Minibinder variants against a Vendettavirus helix-turn-helix protein

The starting design is an 82-residue minibinder that lays its first and third helices against the target, a helix-turn-helix DNA binding protein from Vendettavirus. All structures and binding effects described here are predicted by computation, not measured at the bench.

Target sequence: MLEIPRDVMRLVESNVITLSDLGVLVVLSAIADEAGRVVRSYRDLAVLCGYRKSDSVAERLRSLESAGLIEREGRTGFRGERFANMYQLTYEGAQSV

Starting design: MRKERLTLTMIRIAKLANTILAIIGGGDPNSERLRRQARFAAALYRRLLRIAARARGRRSPREVEIEMFETFLELIDEAARQ

The two are predicted to dock like this:
Amino acid sequence: MLEIPRDVMRLVESNVITLSDLGVLVVLSAIADEAGRVVRSYRDLAVLCGYRKSDSVAERLRSLESAGLIEREGRTGFRGERFANMYQLTYEGAQSV
Amino acid sequence: MRKERLTLTMIRIAKLANTILAIIGGGDPNSERLRRQARFAAALYRRLLRIAARARGRRSPREVEIEMFETFLELIDEAARQ
């Protein structure tokens, strides 16, 4: 499991992210590979995080992205196809050298 | 209302802890690992109850919840290091 820096709690304290956002980040940190990457659908993440609707986890992920804690890589294909999203954890200590 | 909010937060943290311990442990059926996980869950819950009890009427529910999550992160990091 990737270790989450305690500086992330400062973002919670200042309302940059919510405690719900933090809960999702903890799950992402637990499932991330050594490069800090997670390849999961919104549905898989919703199940892991205990959400009934995948849209709820999507909102948490957008908040984490806006705070600079993750970067999303994943595109809808040119024919509207959806690929599994890839997330890169970008907090300090998430990425291997 | 204050008690109910903090109780819901402790339940949420407990559910997160169960999820994370299952991920870290890989679902190992080893009885010693299960006992360690049970001890962790009990210790976490006791710490959260103590935080709630000490904070009664003195801090906002949000401040208490932040301390609960900080405590959770400390214990999870310790468990992950084994």

On binder helix 1, Leu16, Ile20 and Ile23 cover the target's Gly23, Val26, Val27, Ala30 and Ile31, while Arg12 hydrogen-bonds to target Ser20. Helix 3 runs from Arg62, hydrogen-bonded around target Glu13 and Asn15, through a hydrophobic stretch to Asp77, beside the target's N-terminal loop. All replacements are in the binder, and each variant is built on the running best and compared with it.

1. Predicted affinity (R12K, R62N, E65Q): a steep decline from the starting design. The variant has no reliable placement on the target. Arg12 had bonded to target Ser20, and Arg62 to Asn15 and the backbone of Val12 and Glu13, whereas binder Glu65 only grazed Leu19. The shorter Asn62 probably cannot span the same partners, though no replacement is tested alone.

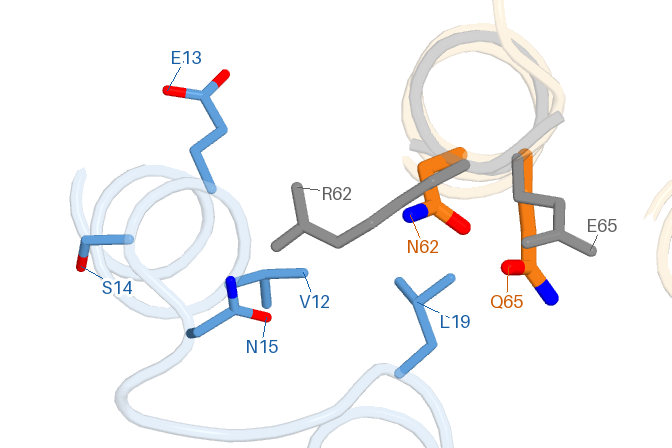
R62N and E65Q, laid onto the earlier pose near target Val12, Glu13, Asn15 and Leu19, with old side chains gray, new ones orange and target residues blue. The close-ups each come from a single predicted structure, whose polar contacts are dashed; the text follows the consensus of the predictions, so the two can differ.

2. When E70R and D77N are modeled, the complex is stabilized. On helix 3, Glu70 and Asp77 sat near like charges, the target's Glu13 and Glu3. Arg70 now forms a salt bridge with Glu13, Asn77 hydrogen-bonds to the Ile4 backbone, and binder Arg81 pairs with Glu3. Relief of charge repulsion likely contributes, and both replacements enter the running best.

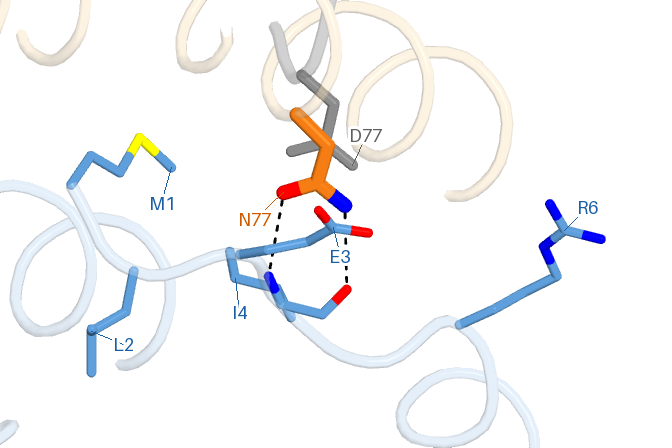
D77N beside target Leu2, Glu3 and Ile4.

3. Model output for I24Q and N77Q: essentially unaltered binding. Gln24 trades contact with target Met1 for a hydrogen bond to the Ala30 backbone. Gln77 keeps the bond to Ile4, suggesting that either amide can serve there. New packing around target Leu2 comes with losses at Met9 and Val26, and neither replacement is kept.

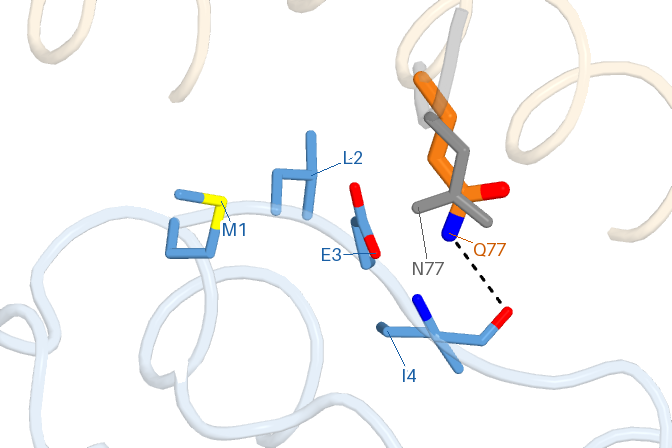
N77Q with target Leu2, Glu3 and Ile4.

4. Consider R12I and I76M, which are predicted to worsen binding. Ile12 cannot supply the hydrogen bond that Arg12 made to target Ser20 and has no lasting contact. Met76 meets target Met1 as Ile76 did, but binder Ile20 loses Met1 and Val27. Weaker attachment of helix 1 may explain the decline, and the running best stands.

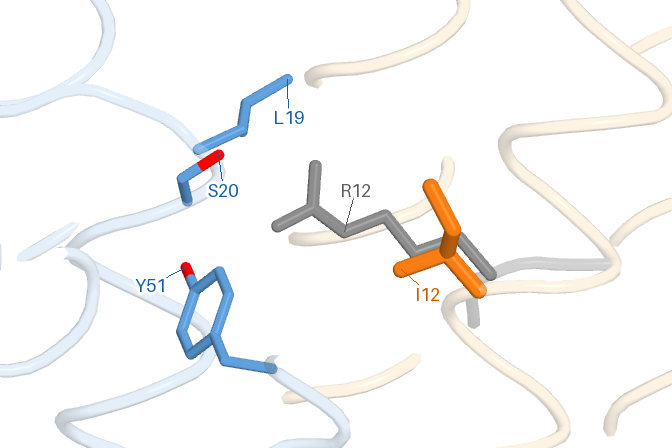
R12I near target Leu19, Ser20 and Tyr51.

5. Predicted affinity (I20M, F72S): far below the running best. The binder finds no dependable position. Ile20 on helix 1 had covered target Met1, Val26, Val27 and Ala30, and Phe72 on helix 3 also rested against Val26. Changing both probably undermines this shared hydrophobic patch, since small, polar serine cannot fill the space of a ring.

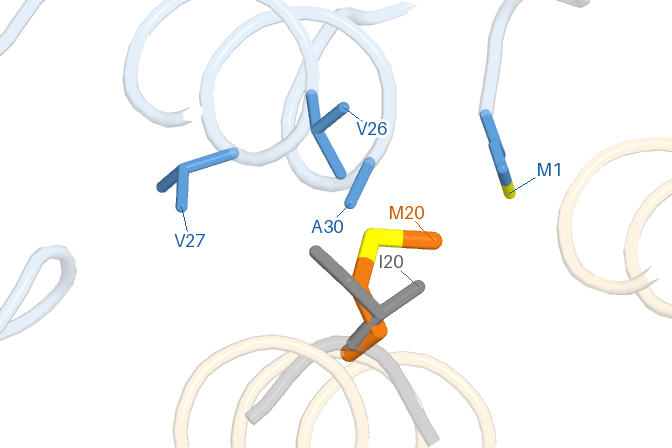
I20M among target Met1, Val26, Val27 and Ala30.

6. When T19W, F69V and R70F are modeled, the complex is strongly destabilized. Its arrangement becomes uncertain. Valine offers less surface than Phe69 did to target Leu19 and Leu22, Phe70 cannot form a salt bridge with Glu13, and Trp19 adds bulk where threonine only brushed Leu48. Any of these could contribute, and all are dropped.

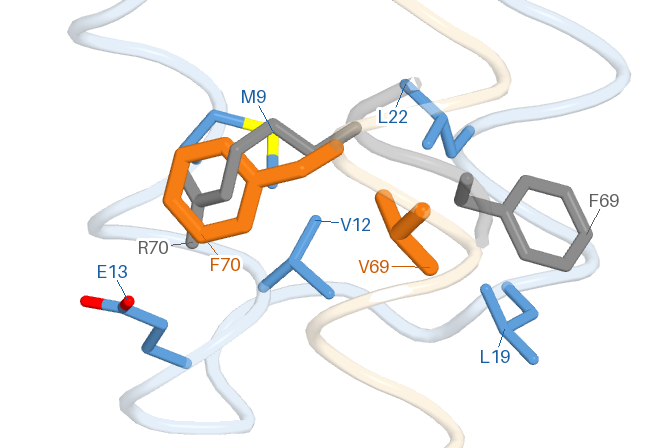
F69V and R70F with target Met9, Glu13, Leu19 and Leu22.

7. Model output for I20M and E65I: impaired binding. Met20 keeps target Met1 but loses Val26, Val27 and Ala30, while Ile65 remains as peripheral to Leu19 as glutamate was. Some packing appears elsewhere, but the variant is set aside. Both variants with Met20 decline, suggesting that branched isoleucine fits this patch better.

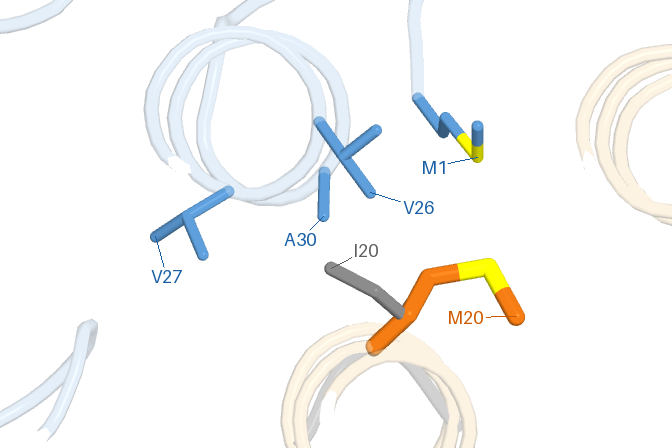
I20M facing target Met1, Val26, Val27 and Ala30.

8. Consider R62F and E65Y, which are expected to worsen binding greatly. No trustworthy arrangement emerges. Phenylalanine cannot donate the hydrogen bonds that Arg62 made to target Val12, Glu13 and Asn15, and Tyr65 puts a large ring by Leu19. As in variant 1, losing Arg62 is the likelier cause, although binder position 65 changes both times.

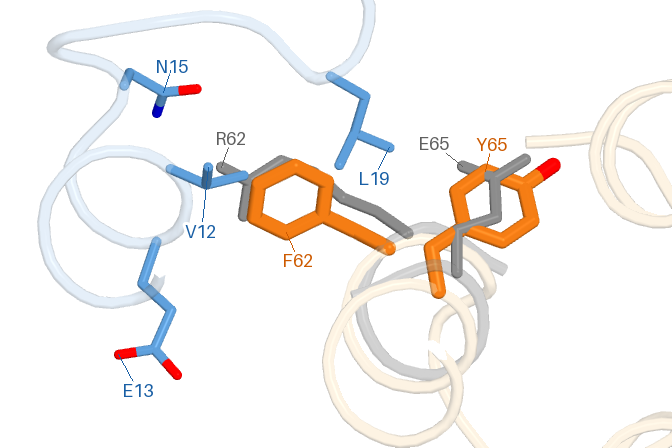
R62F and E65Y, laid onto the earlier pose near target Val12, Glu13, Asn15 and Leu19.

9. Predicted affinity (M1S, L73I): an improvement over the running best. Binder position 1 makes no steady contact with either side chain. On helix 3, Leu73 lay against target Ile4 and Met9, whereas Ile73 meets Ile4 and Leu22. Its branching may suit this hydrophobic spot, though it is not tested separately. Both replacements carry forward.

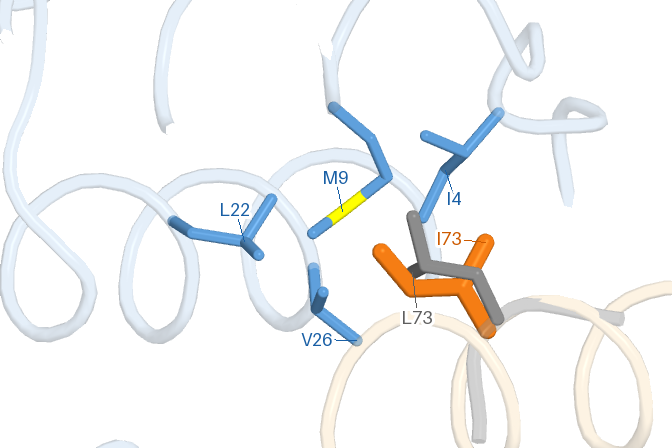
L73I among target Ile4, Met9 and Leu22.

10. When I23V and F69Y are modeled, the complex is about as stable as before. Tyr69 preserves the aromatic contact with target Leu19 and Leu22. The smaller Val23 keeps Ile31 but loses Ala30, while binder Arg12 and Thr19 gain hydrogen bonds to the backbone of Cys49 and Leu48. These changes may offset each other, and the running best is unchanged.

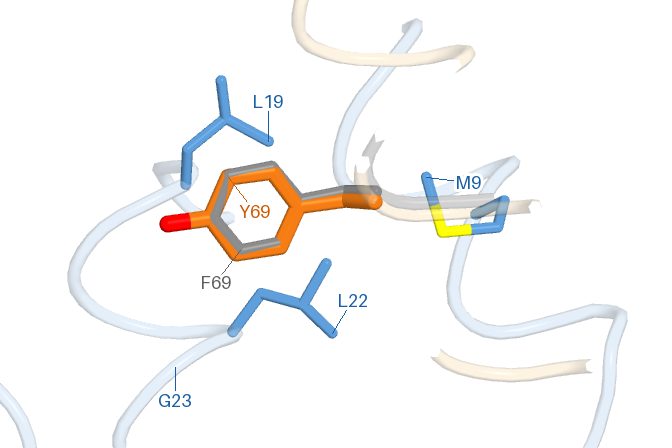
F69Y against target Leu19 and Leu22.

11. Model output for R12A, N77G and R81Q: severely impaired binding. Gly77 loses the hydrogen bond to target Ile4, Gln81 loses the salt bridge with Glu3, and binder Ile24 and Ile76 leave Met1. Arg12 had only slight contact in the running best, so release of the target's N-terminal loop seems the larger cost. The variant is discarded.

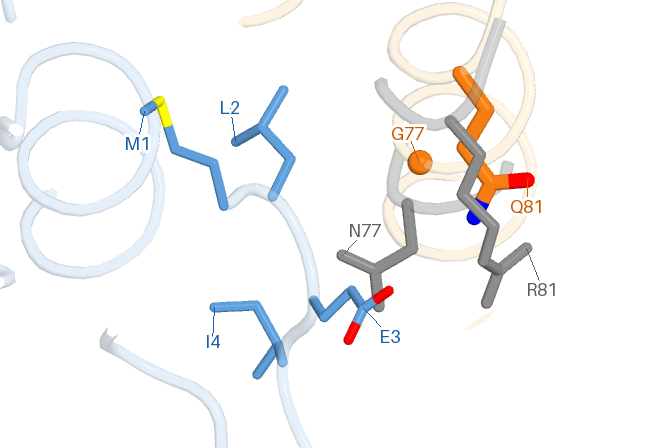
N77G and R81Q along target Met1, Leu2, Glu3 and Ile4.

12. Consider R12Q, I23V and R81N, which are predicted to weaken binding. Gln12 has no persistent contact, Val23 again loses target Ala30, and neutral Asn81 only skims Glu3. Because I23V was tolerated in variant 10, suspicion falls on the lost arginines, especially Arg81 with its salt bridge. Nothing is retained.

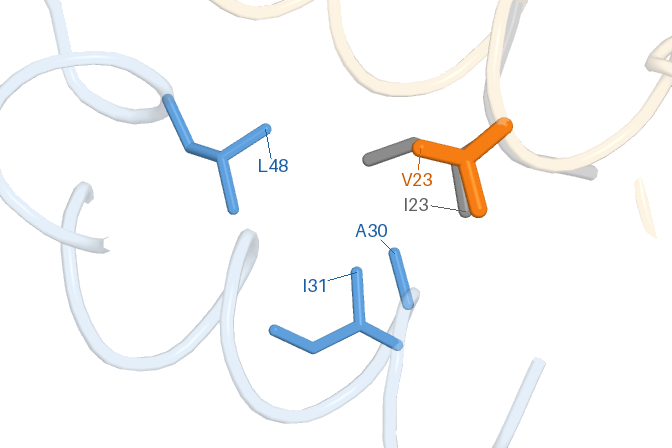
I23V beside target Ala30, Ile31 and Leu48.

13. Predicted affinity (L16T, F69M): a large drop from the running best. Met69 still reaches target Leu19 and Leu22, Thr16 is marginal to the interface much as Leu16 was, and binder Ile23 loses Ala30. These modest shifts do not explain so large a drop. The missing ring or threonine's weaker helix preference may matter.

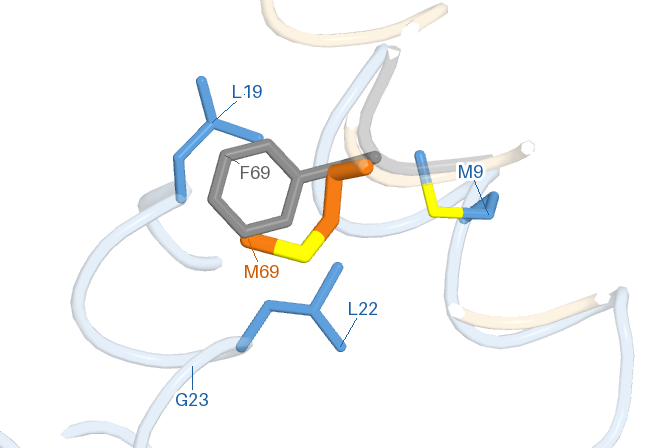
F69M with target Leu19 and Leu22.

14. When K15F, N18D and N30S are modeled, the complex gains stability. Lys15 on helix 1 had no steady partner, but Phe15 lies across target Leu48, Cys49 and Gly50, and binder Arg12 now bonds to the Cys49 backbone. Binder positions 18 and 30 stay off the target, so the newly covered surface is the likeliest source of the gain. All three join the running best.

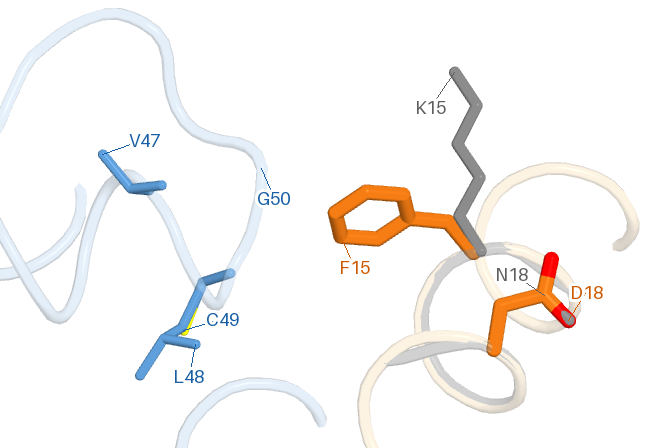
K15F and N18D near target Leu48, Cys49 and Gly50.

15. Model output for R12Q, I20V and N77F: weaker binding. Gln12 loses the hydrogen bond to target Cys49, and Val20 falls short of Val26. Phe77 leans against Leu2 and Glu3 but gives up the bond to Ile4. The added hydrophobic contact apparently does not repay these losses, and the variant is dropped.

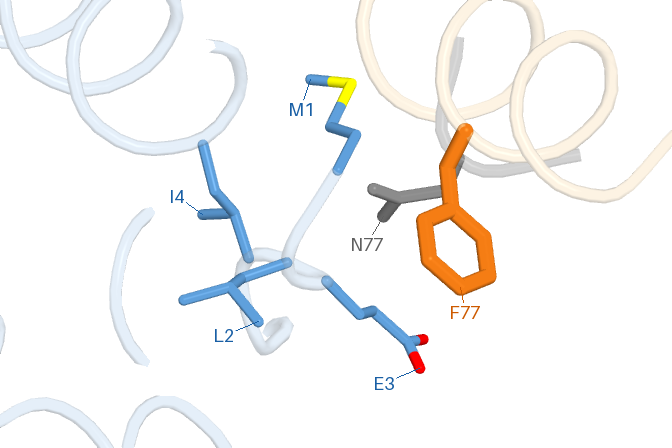
N77F beside target Leu2, Glu3 and Ile4.

16. Consider F15W, F69S and I73W, which are expected to reduce binding sharply. Trp15 keeps target Cys49 and Gly50 but loses Leu48, and Ser69 scarcely reaches Leu19 and Leu22. Trp73 leaves Leu22 to spread over Ile4, Pro5, Arg6 and Met9, bonding to the Ile4 backbone. That extra contact does not rescue the variant, perhaps because the center of helix 3 is left poorly packed.

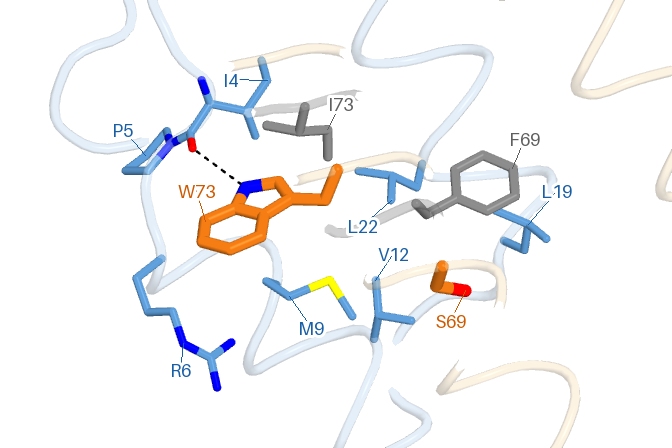
I73W and F69S with target Ile4, Pro5, Arg6, Met9, Leu19 and Leu22.

17. Predicted affinity (G25A, F72L): a decline from the running best. Binder position 25 has no stable target contact before or after. Leu72 loses the contact Phe72 made with target Val26, which suggests that this position needs a longer reach. Neither replacement is kept.

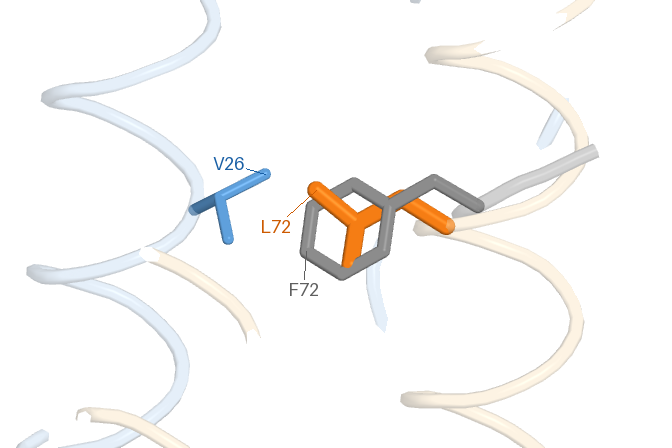
F72L opposite target Val26.

18. When F15Q, I20G and F72M are modeled, the complex is destabilized. Gln15 leaves target Leu48, Cys49 and Gly50, while Gly20 gives up Met1 and Val26 and only grazes Ala30. Met72 does maintain contact with Val26, so the loss of hydrophobic surface on helix 1 is the more plausible cause. The running best stands.

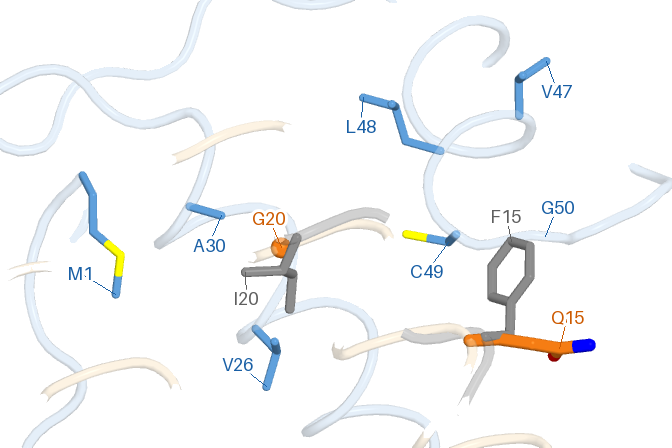
I20G and F15Q with target Met1, Val26, Ala30, Leu48, Cys49 and Gly50.

The best design overall is variant 14, carrying M1S, K15F, N18D, N30S, E70R, L73I and D77N. It is predicted to bind far better than the starting design, and its interface is modeled with confidence.

Final design: SRKERLTLTMIRIAFLADTILAIIGGGDPSSERLRRQARFAAALYRRLLRIAARARGRRSPREVEIEMFRTFIELINEAARQ

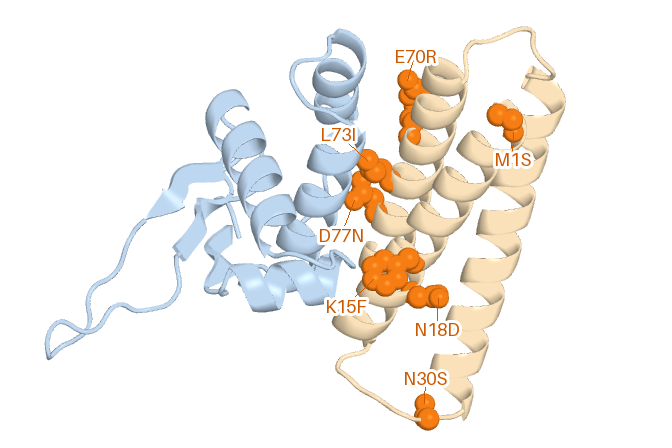
The whole final complex, with the target pale blue, the binder pale orange and side chains that differ from the start as orange spheres.

For this target, the predictions favor a hydrophobic center shared between the two binder helices. On helix 1, that means Phe15 over target Leu48 to Gly50, Ile20 against Met1, Val26 and Ala30, and isoleucine or perhaps valine at 23 against Ile31. On helix 3, it means phenylalanine or tyrosine at 69 against target Leu19 and Leu22, Phe72 against Val26, and Ile73 against Ile4 and Leu22.

Around that center, the predictions favor Arg70 and Arg81 opposite the target's Glu13 and Glu3, an amide at 77 for the Ile4 backbone, and Arg12 and Arg62 as hydrogen-bond donors near Cys49 and Asn15. Since replacements were always tested in groups, these preferences are inferences. The predictions argue against acidic side chains facing the target's glutamates, shrinking binder positions 20, 69 or 72, and giving up polar anchors for hydrophobic bulk.